Designing a minibinder against a Thermococcus MIP18 family-like domain-containing protein

Target sequence: MGIEEEAIKRLRNVKDPVTEENIVDLGMVVSIVEDEDGVRLYLDLSRGTHGPFMDALTWPVRAKIVRDAVAVLSDLGKVEILDAKSFQRYYPEDD

Starting binder, 83 residues: PSLEEVFLKHPRVQRFIKKAVKVWAEELGISEEEARKLVIEEMLKIVEKGKKMSKEELEKKKASWNDEAGLVMGDMLLEEKSQ

The site on the target centers on a loop, Thr49 to Gly51, that runs into a hydrophobic helical stretch containing Pro52, Phe53, Met54, Leu57, Trp59, Pro60 and Val61. Pro17 and Val18 lie alongside, and Lys64 and Arg67 form a positively charged edge. The binder meets this surface mainly with its second and third helices and the loop leading into its fifth. All structures and binding outcomes here are computed, not measured.

Incorporating A69I into the starting design is predicted to leave affinity about the same. Binder position 69, early in the fifth helix, touches target Phe53 as either alanine or isoleucine. The larger side chain finds no new partner, and some contacts made by binder Phe16 and Ile46 drop out. Ala69 stays.

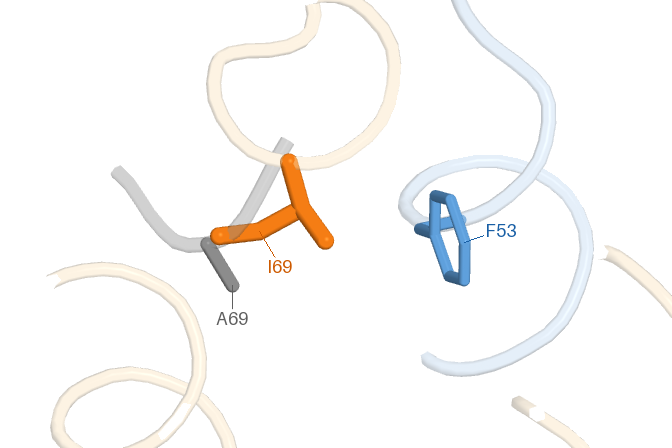
A69I beside target Phe53, with the old side chain in gray, the new one in orange and the target in blue. Each close-up shows one of several predicted models, with close polar atoms joined by dashes; the text goes by what most predictions agree on, which may be fewer bonds.

Predicted affinity following I46V and N66T, again with the start as reference, is maintained. In the third helix, valine still reaches target Pro52 and Phe53 but no longer Ala56. In the loop, threonine gives up target Thr49 while preserving the hydrogen bonds to the backbone of target His50, which may be why little changes. Neither substitution is kept from this variant.

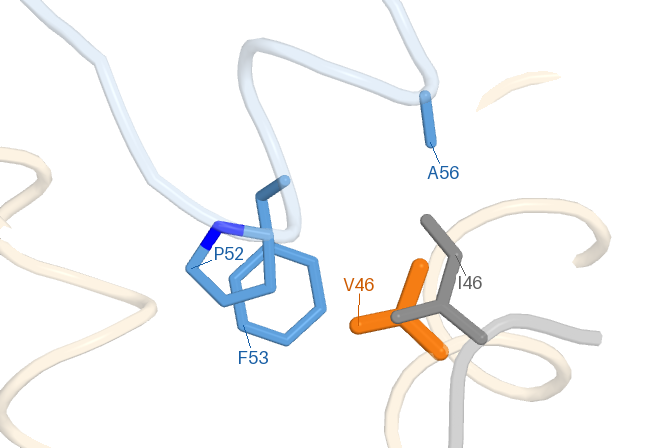
I46V with target Pro52, Phe53 and Ala56.

Here's what V23A with D67A does to this binder: it lowers predicted affinity. Binder Val23, in the second helix, sits against target Pro17, Pro60 and Val61, while Asp67 in the binder loop hydrogen bonds to the backbone of target Phe53 and Met54. Aspartate suits the start of a helix, where backbone NH groups lack partners, and alanine cannot cap them. The variant has no reliable modelled binding mode, so that explanation is an inference and either change could be responsible. Both are dropped.

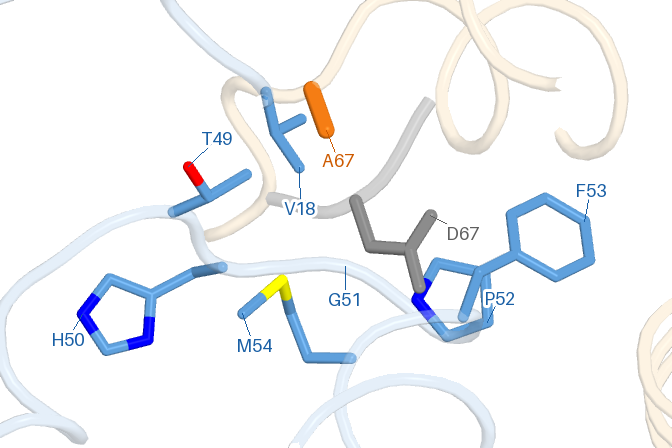
D67A with target Val18 and the stretch from Thr49 to Met54.

Incorporating I46V and G50L is expected to boost affinity greatly. Binder Gly50, in the third helix, has no consistent partner, whereas leucine reaches target Pro52 and Phe53. Binder Val46 touches the same pair, again giving up target Ala56. Elsewhere, binder Val47 gains target Phe53, binder Val39 gains target Leu57, and binder Glu26 forms a salt bridge with target Arg67. Fuller burial of the hydrophobic patch is a plausible reason, as is replacing a glycine within a helix, but G50L is never tested alone. The pair is carried forward as the best design so far.

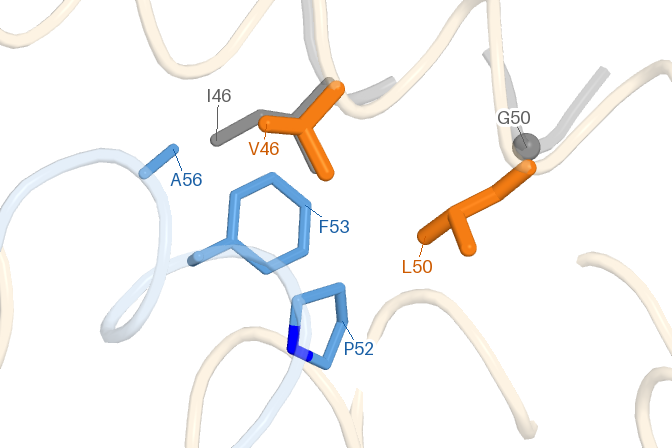
I46V and G50L with target Pro52, Phe53 and Ala56.

Modelled affinity following S64E, relative to this new best, holds steady. Binder position 64, at the end of the fourth helix, hydrogen bonds to target His50 through its backbone, which glutamate can do as readily as serine. Ser64 is retained.

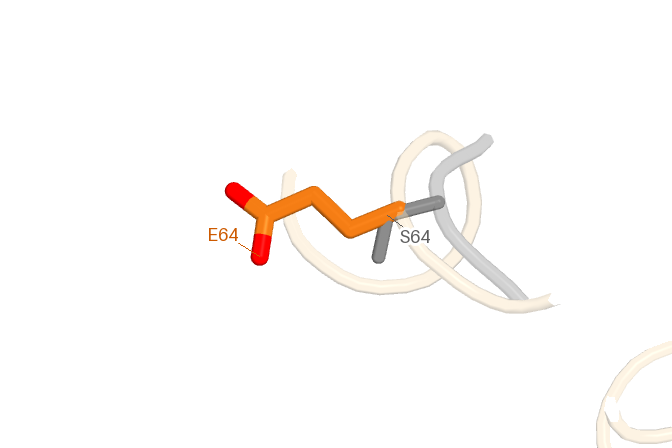
S64E, with no target residue close enough to be drawn.

Here's what L28E with W65F does: it sharply lowers predicted affinity. Binder position 28, in the second helix, still touches target Trp59, and loop position 65 still lies against target Gly51 and Pro52. The partners are the same, so the cost may be chemical: a charge replaces a hydrophobic group beside an aromatic ring, and a smaller ring covers the glycine and proline. The variant is set aside.

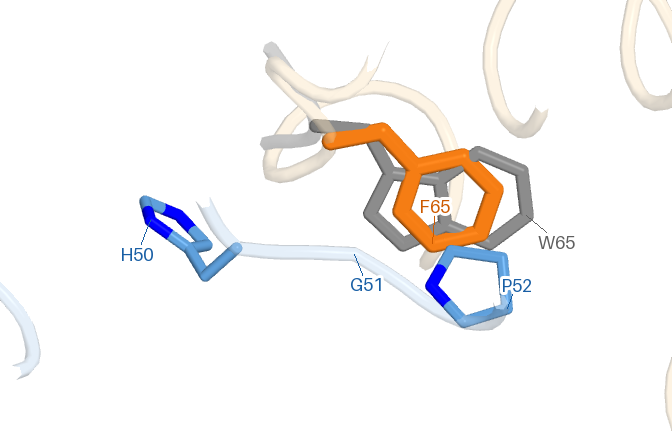
W65F with target His50, Gly51 and Pro52.

Incorporating E26D and W65V is predicted to reduce affinity greatly. Binder Glu26, in the second helix, forms salt bridges with target Lys64 and Arg67, and aspartate, one methylene shorter, holds neither. Binder Val65 still meets target Gly51 and Pro52, but has far less surface to offer than tryptophan. Either loss could matter, and neither substitution is kept.

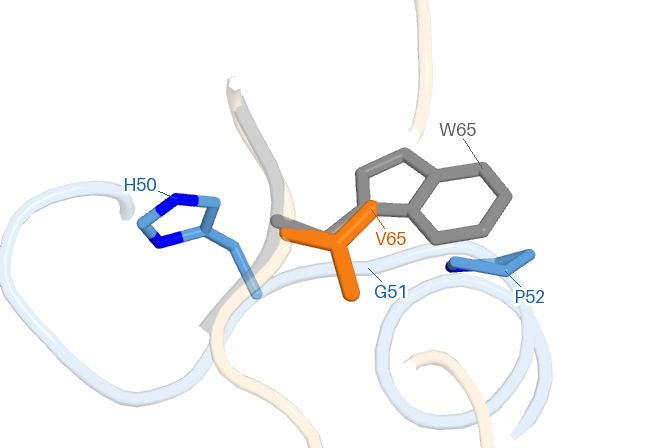
W65V with target His50, Gly51 and Pro52.

Computed affinity following L28V and W65L decreases against the best design so far. Binder Val28 stays in contact with target Trp59, while binder Leu65 keeps target Pro52 but loses Gly51. Every replacement of binder Trp65 has now accompanied a decline, suggesting that a broad, flat ring suits the exposed backbone around a glycine. Each came with a second substitution, however, so this is unproven. Leu28 and Trp65 stay in the binder.

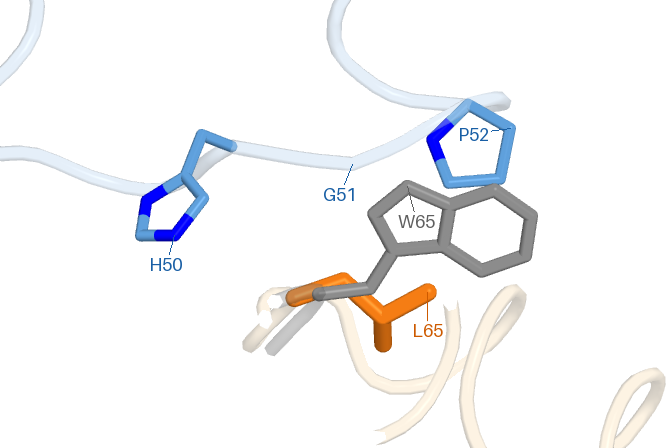
W65L with target His50, Gly51 and Pro52.

Here's what P1S with S64E does: it keeps predicted affinity about the same. The binder's first residue has no stable contact with the target in either form, and Glu64 again preserves the backbone hydrogen bond to target His50. Neither is adopted.

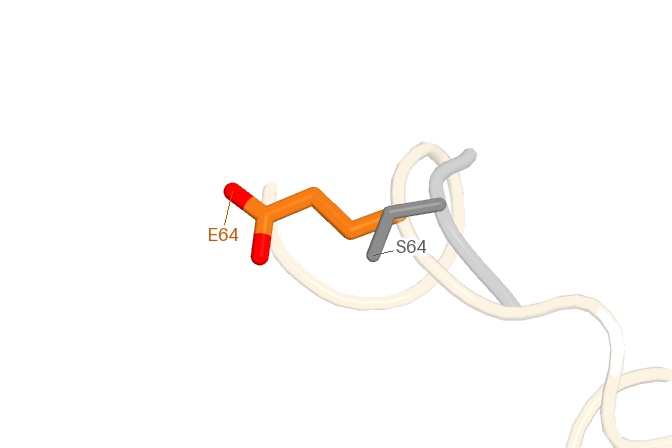
S64E, shown without target residues because none is near enough.

Incorporating E27F and M73W is expected to reduce affinity substantially. In the second helix, phenylalanine picks up target Trp59 but forfeits glutamate's contact with target Lys64 and its salt bridge to Arg67. In the fifth helix, tryptophan touches target Phe53 as methionine does, while binder Leu50 loses that ring. The missing charge pair and crowding around the ring are both possible causes. Both substitutions are discarded.

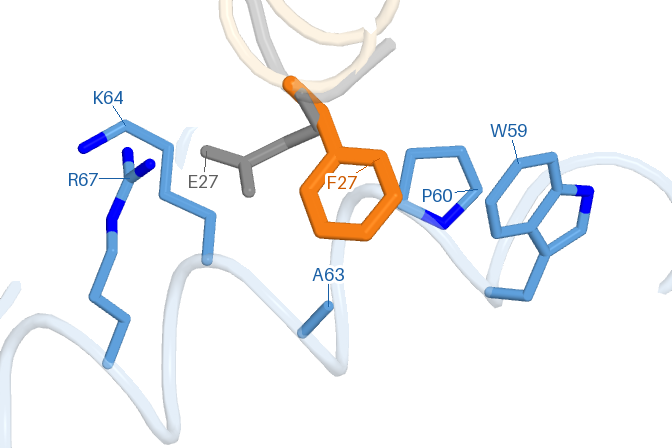
E27F with target Trp59, Pro60, Ala63, Lys64 and Arg67.

Predicted affinity following A69P increases over the best design so far. Proline touches target Phe53, just as alanine and isoleucine do, while nearby binder Asp67 shifts its close contacts from target Phe53 to His50 and Met54. Since isoleucine made no difference in the starting design, extra bulk is an unlikely explanation. Proline fits well in the first turn of a helix and may steady the adjoining binding loop. A69P is carried forward.

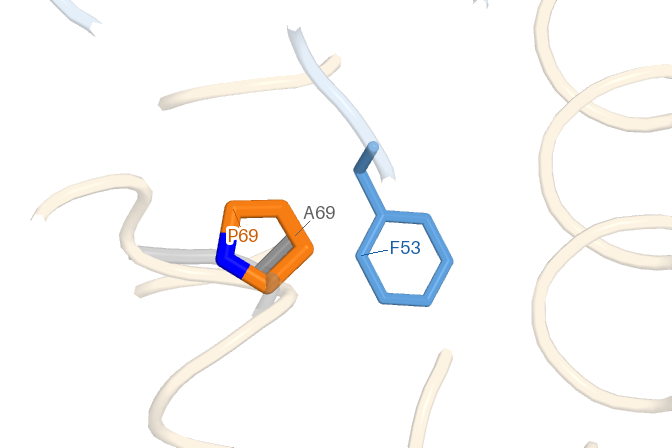
A69P beside target Phe53.

Here's what E26W does to this updated binder: it lowers modelled affinity by a wide margin. Tryptophan still lies against target Lys64 and Arg67, but the salt bridges to both are gone. This single substitution suggests that touching these residues is no replacement for pairing with their charges. Read alongside the aspartate variant, it points to a need for both negative charge and reach. Binder Glu26 stays.

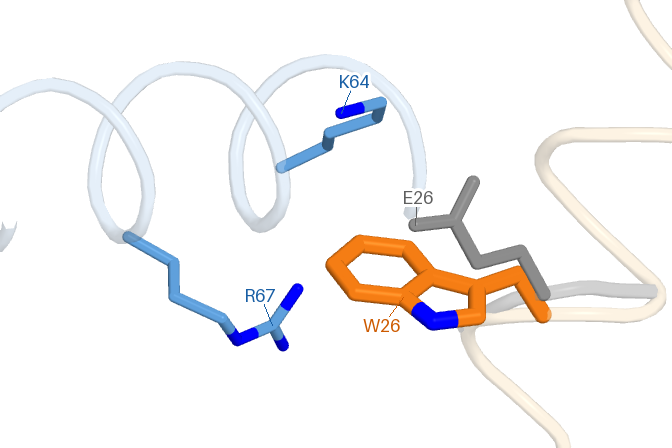
E26W with target Lys64 and Arg67.

Incorporating M73L is not expected to alter affinity appreciably. Leucine takes over methionine's contact with target Phe53, a conservative hydrophobic exchange. Binder Leu50 loses that ring here too, so that loss alone probably does not explain the result for E27F with M73W. Met73 is retained.

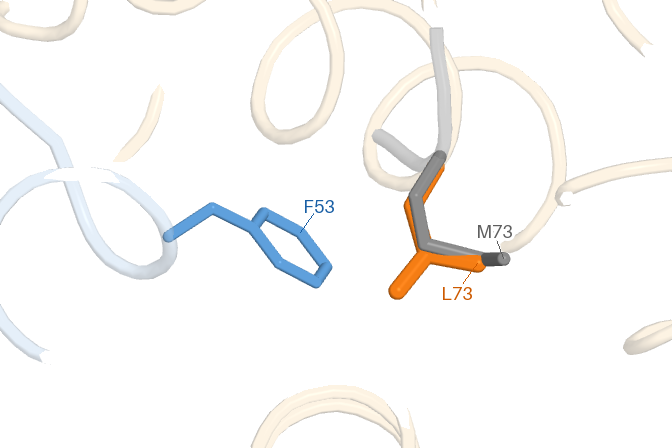
M73L beside target Phe53.

Computed affinity following A20M and E68P increases relative to the best design so far. Binder Ala20, in the second helix, only grazes target Leu57, whereas the long, flexible methionine reaches target Met54, Leu57 and Val61. Binder position 68, at the start of the fifth helix, goes from no lasting contact to a light brush with target Thr49. Methionine may fill a hydrophobic gap and proline may stiffen the junction with the loop, but their contributions cannot be separated. Both are carried forward.

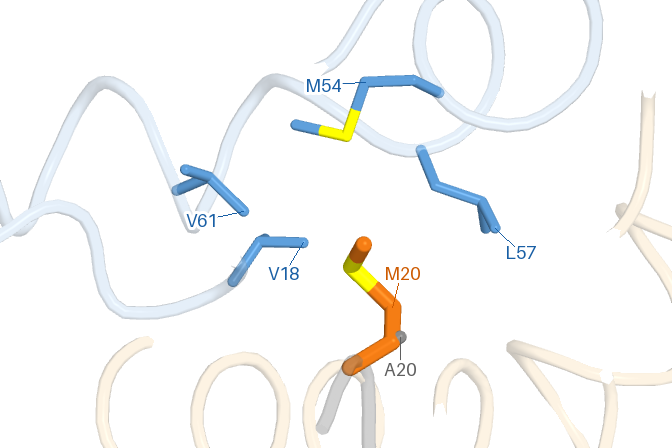
A20M with target Val18, Met54, Leu57 and Val61.

Here's what V23A with E27F does: it greatly lowers predicted affinity. Binder Val23 contacts target Pro17, Val61 and Lys64, and alanine retains only a faint touch on Val61. Binder Phe27 again gains target Trp59 at the expense of the salt bridge to Arg67. Lost hydrophobic contact and lost charge pairing could each contribute, and neither substitution is kept.

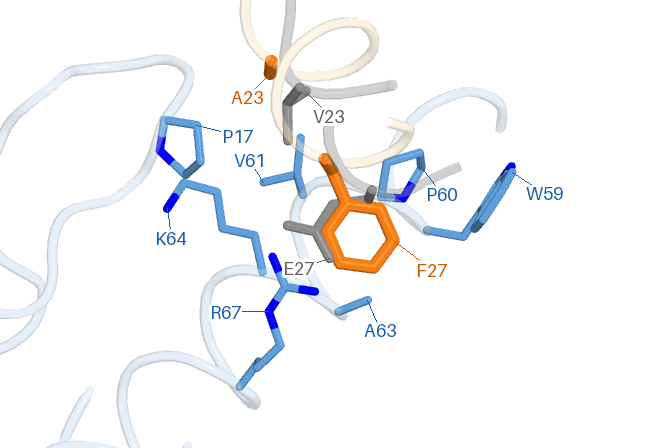
V23A and E27F with target Pro17, Trp59, Pro60, Val61, Ala63, Lys64 and Arg67.

Incorporating S64E and M73A is predicted to leave affinity essentially unchanged. The backbone hydrogen bond to target His50 persists, and even alanine at binder position 73 touches target Phe53, so methionine's length appears dispensable. The best design so far stands.

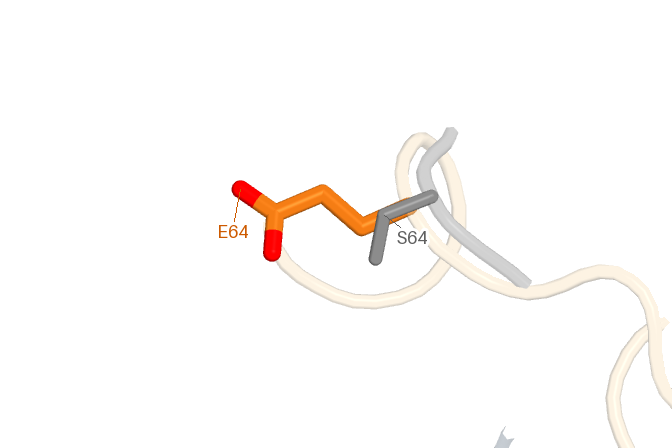
S64E, with no target residue within drawing range.

The best design overall carries A20M, I46V, G50L, E68P and A69P. It is predicted to bind far better than the start, and its interface is modelled with confidence.

Final binder: PSLEEVFLKHPRVQRFIKKMVKVWAEELGISEEEARKLVIEEMLKVVEKLKKMSKEELEKKKASWNDPPGLVMGDMLLEEKSQ

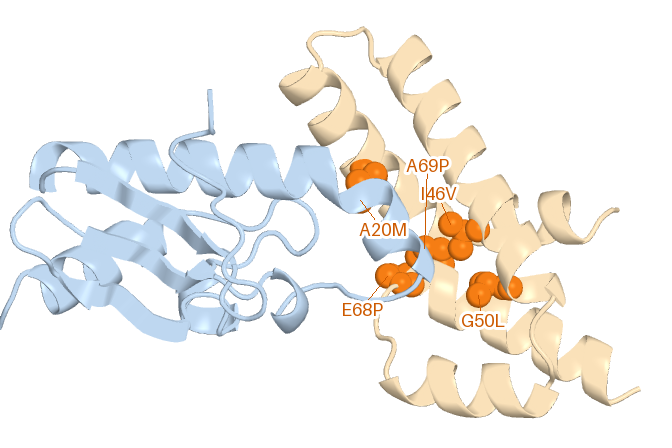
The final complex, with the target in pale blue, the binder in pale orange and the side chains that differ from the start as orange spheres.

The predictions favor a binder that covers the target's hydrophobic stretch closely. That means aliphatic side chains at binder positions 46 and 50, here valine and leucine, over target Pro52 and Phe53, and a long nonpolar one such as Met20 reaching target Met54, Leu57 and Val61. Binder Phe16, Val23, Trp24 and Leu28 extend this surface. At the charged edge, the favored designs keep glutamates at binder positions 26 and 27, opposite target Lys64 and Arg67.

In the binder loop, they keep the broad ring of Trp65 over target Gly51 and Pro52, backbone hydrogen bonds to target His50, and Asp67 capping the target helix, followed by prolines at 68 and 69. Binder position 64 tolerates glutamate, and 73 tolerates leucine or alanine. The clearest thing to avoid is trading the salt bridges of binder Glu26 for aromatic bulk. On the less direct evidence of paired substitutions, the predictions also disfavor an aromatic at binder position 27, a charged or smaller residue at 28, and smaller side chains at 23, 26, 65 and 67.